Designing an antibody against a Sphingobacterium protein

An arginine on one of the target's strands stands out, held between acidic residues from both antibody chains. The target is a carboxypeptidase regulatory-like domain-containing protein from Sphingobacterium, and the binder is an antibody Fv. Every structure and outcome here is computed, and none is measured.

Target: MKKLVTLITFCLMYLFSFAQGNVEVKGKVTDENGQAIAKAEVVINNTTHTLTTNEKGEFSINLPEGKYVIKVSKLAYGTKRVVLEVVSDTQVDVSLEKIKRSKTSRA

Starting design: VH: EVKLQESGGGLVQPGGSLKLSCATSGFTSSSGLEYWVRQTPEKRLEWVAYIIEGFGYKYYPDTVKGRFTISRDNAKNTLYLQMSRLKSEDTAMYYCARDNQNAAMDYWGQGTTVTVSS VL: DIVLTQSPSSLSASLGDTITITCHASQNVYHFLSWYQQKPGNIPKLLIYKASNLETGVPSRFSGSGSGTGFTLTISSLQPEDIATYYCQQEFWQEVTFGGGTKLEIK

Structure prediction before any mutation:
């Protein structure tokens, strides 16, 4: 009974948040070995929001419902772009790879 | 070794259609961004499409939106640009390019020329 | 629309000179600006990424600086092979834009 009421309450709060158009987007940034990347830059296109990850590689922001391209970068790592359609509370996991400095060449 | 090679350019009349191909090989990342970029006779560089690898997200400038379609066939490792309702202003050298992780176009093909004239 | 304005549009300099080329963005692009070299008859080649990072294989006499809306490419100790057109490019925003180019000639 208490778990069911708690679940129903959470679902109602979630639906209410959805109707107001603001939802929570959480993310975690790791390297190719699963290690957290702190102070990674997180930029959300079509907004002025720029965030950095904490010591656990985490970030969080409230966004209106909509479609976003999230750009994640850190010095010595490549930049990764993630497409999100934000309609409900969203978890996004991003893995960055060390910069690969390959050149275009023709044999 | 990373390679990009365009093909499919040529002469086409205004209102016509053309499909460009870009053979890609040697990429190890699944998170890159692949582009079509054109260089006009005046030497201006213009982005005309990109696709985010792994997500299939596609984006275009207003100048070509609704006329150009970028796509990728992963089984053939080939990037495409379908161009329709071509105009004389679309005359350019068309390059495929890739941002492999640097937040910049670090790989470019050799280009294929498209000429739109009557 | 994010307009990149390069200055100067053309430049004539002597071997051994140090020159600068500027790129002004109409809106904040943070550090997401790159520089390309296109020698006559050749394809564009990446020189600088993320405003100030030198691409592998590019001579150290090339350097980049700036952030936000103002950026500079510096070429020291000019060599004959530096005859080229130089372009800036931003991809902070979803719309990718290039500068108009700076044509460099060596006297």
């Amino acid at each position: 009974m208490k778990k069911l009421v708690t679940l129903i309450t959470f679902c109602l709060m979630y639906l209410f948040s959805f109707a107001q158009g603001n939802v929570e987007v959480k993310g975690k940034v790791t390297d190719e070995n699963g290690q957290a990347i702190a102070k990674a830059e997180v930029v959300i296109n079509n907004t002025t929001h720029t965030l950095t990850t904490n010591e656990k590689g985490e970030f969080s922001i409230n966004l209106p419902e909509g479609k976003y391209v999230i750009k994640v970068s850190k010095l010595a790592y490549g930049t990764k772009r993630v497409v999100l359609e934000v309609v409900s509370d969203t978890q996004v996991d991003v893995s960055l790879e060390k910069i690969k400095r390959s050149k275009t060449s023709r044999a | 070794e990373v390679k990009l090679q365009e093909s499919g350019g040529g002469l086409v009349q205004p209102g016509g259609s053309l499909k460009l191909s870009c053979a890609t090989s040697g990429f190890t990342s699944s998170s890159g961004l692949e582009y079509w970029v054109r260089q006009t006779p005046e030497k201006r560089l213009e982005w005309v499409a990109y696709i985010i690898e792994g997500f299939g997200y596609k984006y275009y400038p207003d100048t070509v939106k609704g006329r150009f379609t970028i796509s990728r066939d992963n089984a053939k490792n080939t990037l495409y640009l379908q161009m329709s309702r071509l105009k004389s202003e679309d005359t350019a050298m068309y390059y495929c390019a890739r941002d492999n992780q640097n937040a910049a176009m670090d790989y470019w093909g050799q280009g294929t020329t498209v000429t739109v004239s009557s | 629309d994010i307009v990149l304005t390069q200055s100067p549009s053309s430049l004539s300099a002597s071997l051994g000179d140090t020159i600068t080329i500027t790129c002004h963005a109409s809106q904040n692009v943070y550090h997401f600006l790159s520089w390309y070299q296109q020698k006559p008859g050749n394809i564009p080649k990446l020189l600088i990424y993320k405003a100030s990072n030198l691409e592998t294989g590019v001579p150290s006499r090339f350097s980049g600086s700036g952030s936000g809306t103002g950026f500079t490419l510096t070429i020291s100790s000019l060599q004959p092979e530096d005859i080229a057109t130089y372009y800036c490019q931003q991809e902070f925003w979803q719309e990718v834009t290039f500068g108009g180019g700076t044509k460099l000639e060596i006297k």

Numbering runs sequentially along each chain, not by an antibody convention. The arginine is target Arg81, paired with heavy Asp99 and light Glu91. Each trial applies swaps to the reference, the best design so far.

1. Q: What does heavy Tyr57Phe do in CDR-H2? A: The modelled interface deteriorates. Tyr57 lies against target Lys67, Val69 and Val83, whereas the variant has no reliable placement. Only a hydroxyl is removed, so that group may matter, though the contacts do not show why.

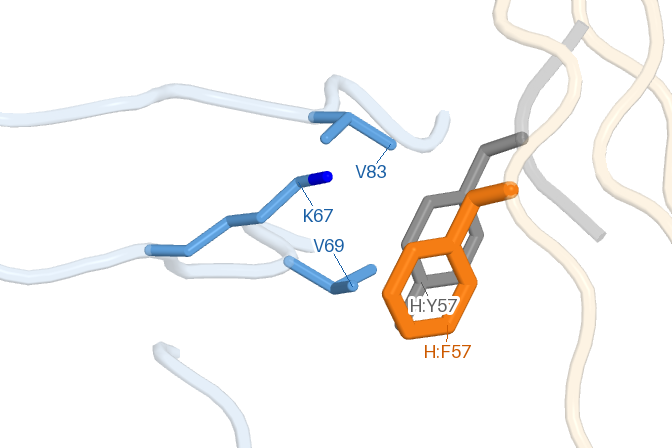
Heavy Tyr57Phe near target Lys67, Val69 and Val83, with the old side chain gray, the new one orange and target residues blue. Throughout, dashed lines are the polar contacts of just the one model drawn; the text follows the consensus of the predictions, so the two can differ.

2. Q: How do heavy Gly54Lys, light Ser52Ile and light Phe92Ile fare together? A: Predicted binding is reduced. In the reference, the first two positions make no lasting target contact, while Phe92 in CDR-L3 rests on target Val43. The variant's pose is uncertain, and no single swap can be blamed.

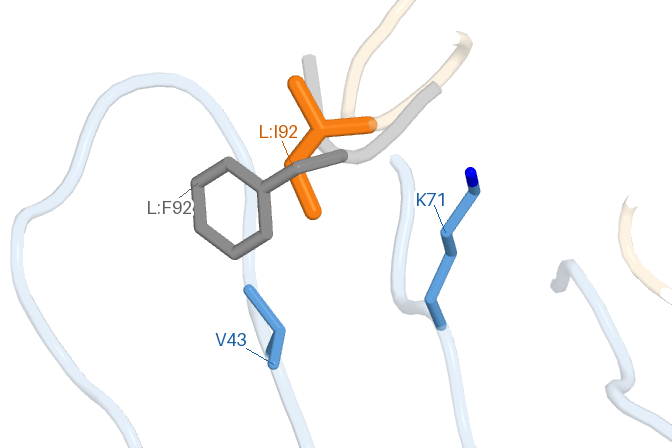
Light Phe92Ile beside target Val43 and Lys71.

3. Q: What follows from light Tyr30Arg in CDR-L1? A: The swap is predicted to boost binding. The tyrosine leans on target Thr50; the arginine hydrogen-bonds to it and forms a salt bridge with target Glu41. A long, positive side chain probably suits this acidic spot. Light Phe32 also gains contact with target Ser73, and light Phe92 with Thr50, although heavy Gln101 leaves target Gly78. This design becomes the reference.

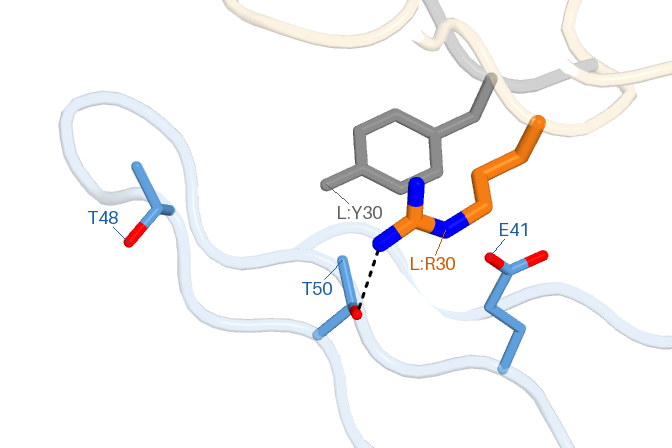
Light Tyr30Arg with target Glu41, Thr48 and Thr50.

4. Q: What about heavy Leu33Gln and Gln101Tyr with light Lys50Asn and Glu91Gln? A: They are predicted to destabilize the complex greatly. In the reference, Leu33 touches target Arg81 and Glu91 pairs with its charge. Gln101 bonds backbone to backbone with target Thr79, and Lys50 hydrogen-bonds to target Ser73 and the Tyr77 backbone. No dependable pose emerges; removing two engaged charges is a plausible but unisolated cause.

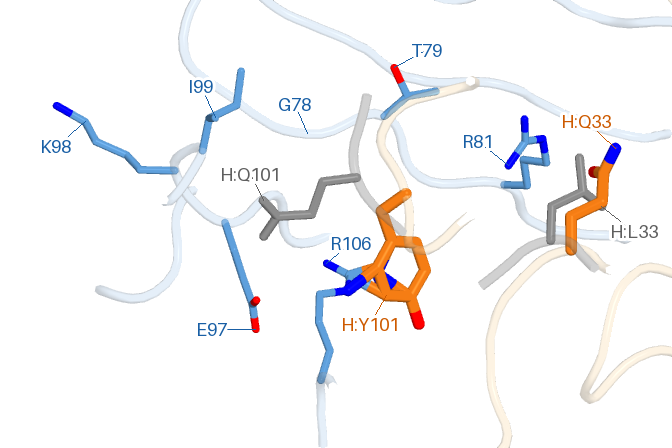
Heavy Gln101Tyr and Leu33Gln near target Gly78, Thr79 and Arg81.

5. Q: Where do heavy Asp106Leu, light Phe32Ile and light Tyr49Phe lead? A: The modelled interface deteriorates sharply. Beforehand, Asp106 grazes target Lys103, Phe32 spans target Val43, Lys71 and Ser73, and the framework residue Tyr49 meets target Ile99. The variant cannot be placed with confidence. Isoleucine may cover less than the broad ring does, but a charge and a hydroxyl disappear too.

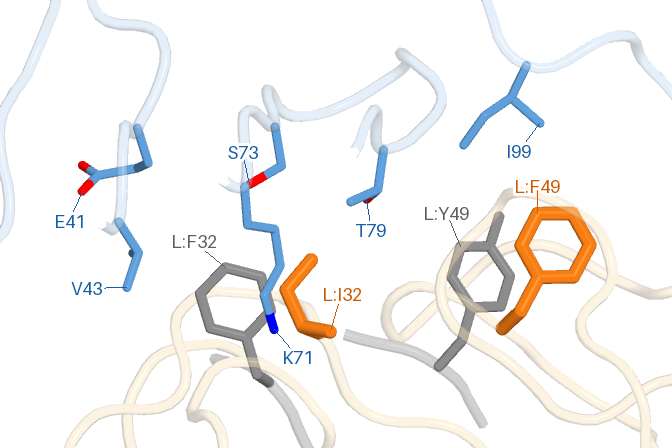
Light Phe32Ile and Tyr49Phe among target Val43, Lys71, Ser73 and Ile99.

6. Q: What comes of heavy Gln101Gly and Ala103Ile with light Phe92Glu? A: This variant is predicted to bind more weakly. Glycine keeps the backbone bond to target Thr79, and Ile103 sits against that residue more fully than alanine. Glu92, however, gives up the phenylalanine's contacts with target Val43 and Thr50 and its backbone bond to Lys71. The pose shifts, and light Lys50 loses hydrogen bonds. A charge beside Val43 may fit poorly, though it is not tested alone.

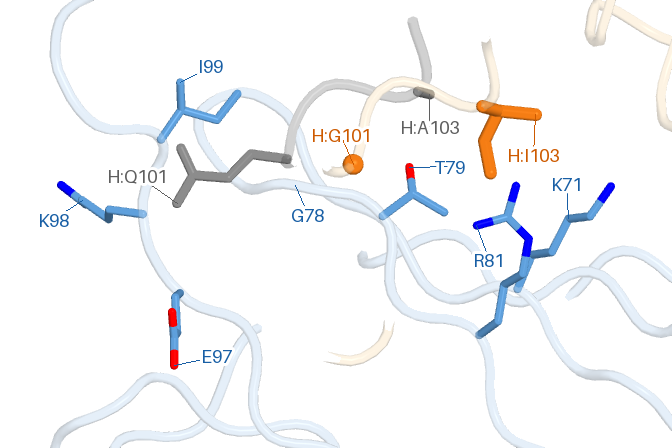
Heavy Gln101Gly and Ala103Ile around target Gly78, Thr79 and Arg81.

7. Q: How does the complex respond to heavy Phe55His and Asp99Gln with light Phe32Tyr? A: Predicted binding is greatly reduced. The swaps make the ring on target Val82 and Val83 more polar, neutralize a partner of target Arg81, and add a hydroxyl to the ring on target Val43. Any of these could contribute, and the model is too uncertain to show new contacts.

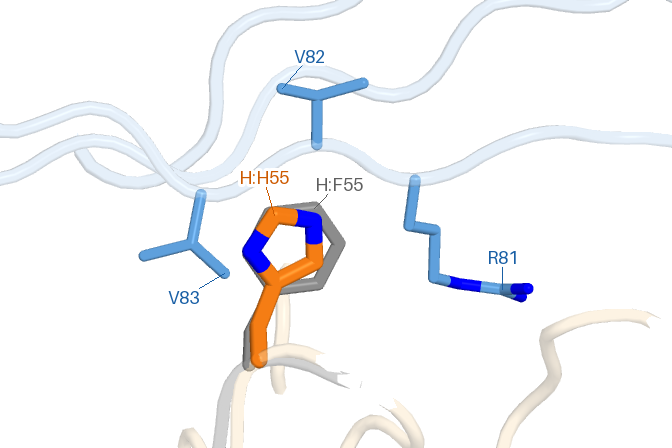
Heavy Phe55His, with the variant laid onto the earlier design's pose, beside target Arg81, Val82 and Val83.

8. Q: What is the effect of light Trp93Phe in CDR-L3? A: It is predicted to diminish binding. Tryptophan reaches target Thr48, while the smaller ring finds no stable contact. Light Arg30 also loses its salt bridge with target Glu41, and light Phe92 leaves target Thr50. With these neighbours, the larger ring appears to support the surrounding contacts.

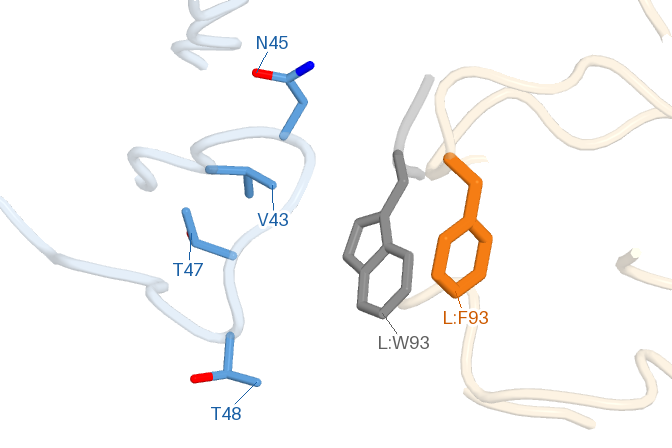
Light Trp93Phe near target Val43, Asn45, Thr47 and Thr48.

9. Q: What happens with light Arg30Glu, Phe92Ser, Trp93Asn and Gln94Thr? A: The variant is predicted to bind far more weakly, with no trustworthy pose. An acid replaces the partner of target Glu41, small polar groups replace the rings on target Val43, Thr48 and Thr50, and the residue contacting target Asn45 and Asn46 is shortened. Repulsion and lost nonpolar contact are both plausible causes.

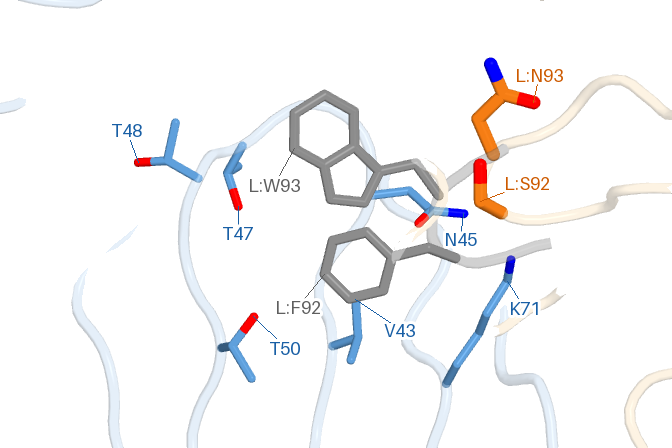
Light Phe92Ser and Trp93Asn facing target Val43, Thr48 and Thr50.

10. Q: How does heavy Tyr35Asp fare in CDR-H1? A: It is predicted to destabilize the complex. Tyrosine only brushes target Arg81, and aspartate makes no persistent target contact, while light Lys50 loses its bond to target Ser73. The acid may be too short to reach the arginine, and the ring may have supported nearby residues.

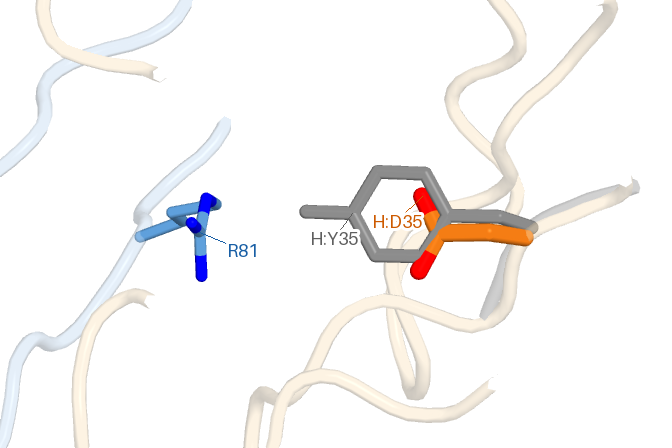
Heavy Tyr35Asp near target Arg81.

11. Q: What results from heavy Asn102Asp with light Phe92Ile and Trp93Phe? A: The modelled interface improves. Asn102 in CDR-H3 only skims the target, whereas aspartate forms a salt bridge with target Lys103. Ile92 keeps target Val43 and the backbone bond to Lys71 but releases Thr50, and Phe93 now covers target Val43, Thr48 and Thr50. Trp93Phe alone loses in trial 8, so context seems to matter, perhaps because isoleucine makes room for the ring. The credit cannot be divided, and all three swaps enter the reference.

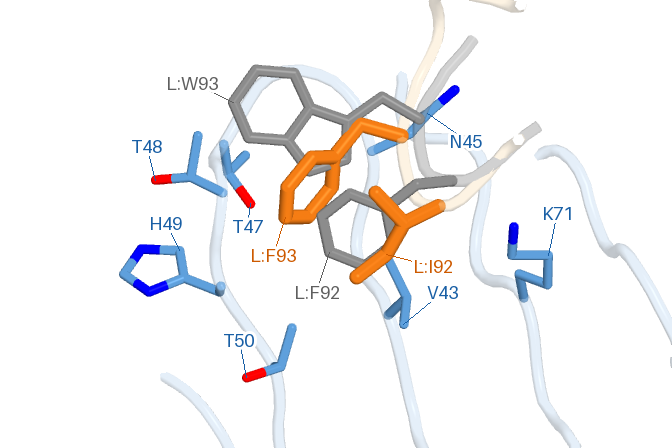
Light Trp93Phe and Phe92Ile with target Val43, Thr48, Thr50 and Lys71.

12. Q: What about heavy Ser31Ala and Leu33Val with light His31Phe and Asn53Gly? A: Predicted binding is improved. Light His31 touches and hydrogen-bonds to target Glu41; phenylalanine trades that bond for broader contact across target Glu41, Ser73 and Lys74. Heavy Val33 still meets target Arg81, while heavy Ala31 and light Gly53 make little or no contact. Light Phe32 gains target Glu41 and light Lys50 gains Leu75, though light Arg30 loses its bond to Thr50. The wider coverage may help, but the swaps win as a group, and all are carried forward.

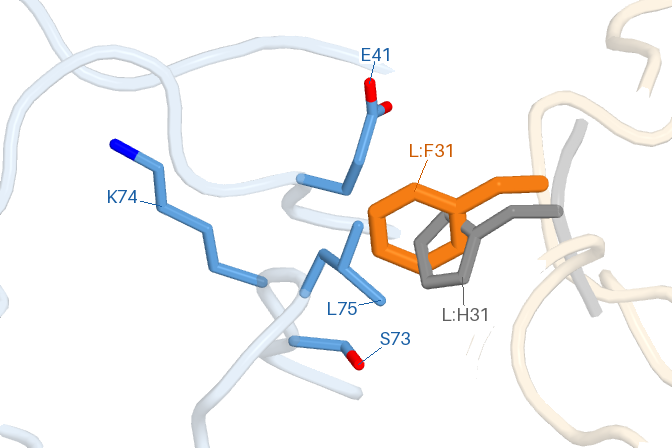
Light His31Phe against target Glu41, Ser73, Lys74 and Leu75.

13. Q: What does light Phe31Thr do? A: It is predicted to diminish binding substantially. Threonine hydrogen-bonds to target Glu41 but leaves Ser73 and Lys74. Light Lys50 pairs with Glu41 and loses its bonds to target Thr79 and the Lys74 and Tyr77 backbones. Despite new hydrogen bonds from light Arg30 and Tyr49, the ring's coverage and the original Lys50 arrangement appear to be worth more.

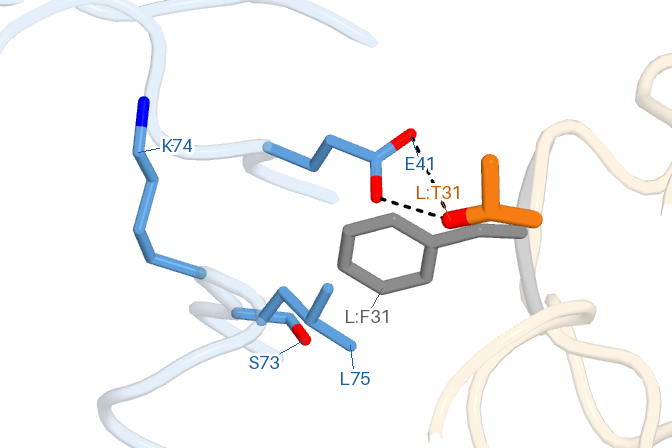
Light Phe31Thr beside target Glu41, Ser73, Lys74 and Leu75.

14. Q: How do heavy Asp102Glu, light Phe32Ser and light Tyr49Val fare? A: The modelled interface deteriorates markedly. Glutamate keeps the charge but loses the salt bridge with target Lys103, suggesting that length matters. Ser32 gives up target Glu41, Val43, Lys71 and Ser73, and Val49 no longer reaches target Ile99. Light Phe31, Lys50 and Gln94 also lose contacts. Each swap removes an interaction, so their shares remain unknown.

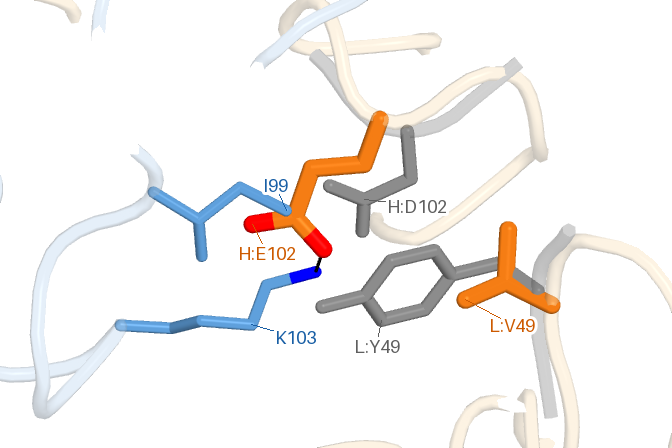
Heavy Asp102Glu and light Tyr49Val near target Ile99 and Lys103.

15. Q: What follows from heavy Tyr57His with light Tyr49Ser, Gly53Asp and Phe93Ile? A: They are predicted to destabilize the complex severely, leaving its arrangement unresolved. In the reference, Tyr57 covers target Val69 and Val83, Tyr49 meets Ile99, Gly53 grazes Leu75, and Phe93 spans Val43, Thr47, Thr48 and Thr50. Shrinking or removing three rings probably costs nonpolar contact, though the added acid could contribute.

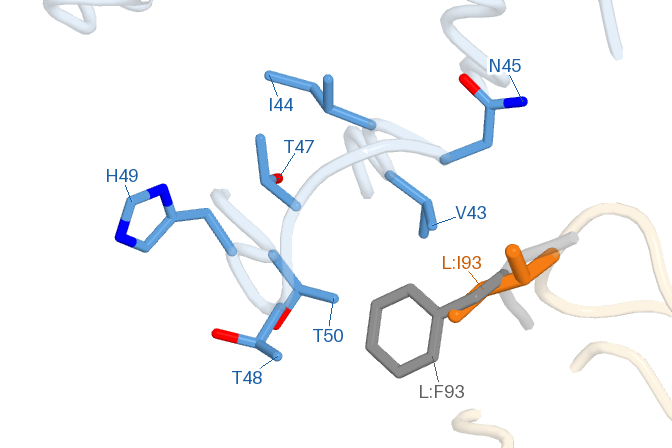
Light Phe93Ile among target Val43, Thr47, Thr48 and Thr50.

The best design comes from trial 12. It carries heavy Ser31Ala, Leu33Val and Asn102Asp, and light Tyr30Arg, His31Phe, Asn53Gly, Phe92Ile and Trp93Phe. It is predicted to bind far more tightly than the start, with a confidently modelled interface.

Final design: VH: EVKLQESGGGLVQPGGSLKLSCATSGFTSSAGVEYWVRQTPEKRLEWVAYIIEGFGYKYYPDTVKGRFTISRDNAKNTLYLQMSRLKSEDTAMYYCARDNQDAAMDYWGQGTTVTVSS VL: DIVLTQSPSSLSASLGDTITITCHASQNVRFFLSWYQQKPGNIPKLLIYKASGLETGVPSRFSGSGSGTGFTLTISSLQPEDIATYYCQQEIFQEVTFGGGTKLEIK

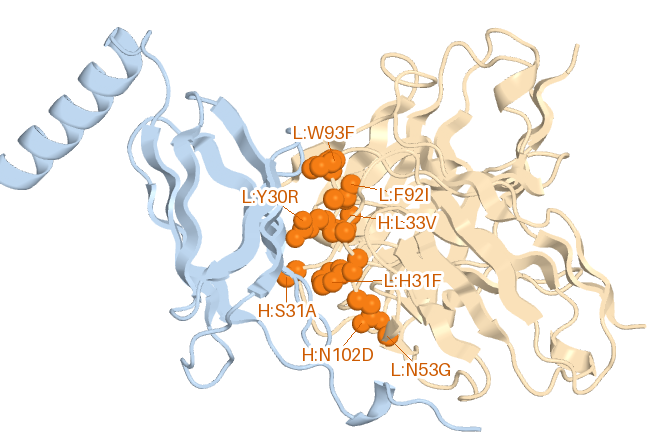
The whole final complex, with the target pale blue, the binder pale orange and side chains that differ from the start as orange spheres.

For this target, the predictions favor matched charges: heavy Asp99 and light Glu91 at target Arg81, light Arg30 at target Glu41, and heavy Asp102, heavy Asp106 and light Glu55 at target Lys103. They also favor broad nonpolar coverage, with light Phe31 over target Ser73 and Lys74, light Phe32, Ile92 and Phe93 around target Val43, heavy Phe55 and Tyr57 at target Val83, and light Tyr49 on target Ile99. Light Lys50 supplies hydrogen bonds between target Ser73 and Thr79.

Single swaps give the firmest guidance, favoring arginine over tyrosine at light 30, phenylalanine over threonine at light 31, and the original tyrosines at heavy 35 and 57. Grouped swaps argue more tentatively against neutralizing the partners of Arg81 or replacing contact rings with small polar residues. Light positions 92 and 93 are best judged together, since phenylalanine at 93 is favored only in combination with other swaps.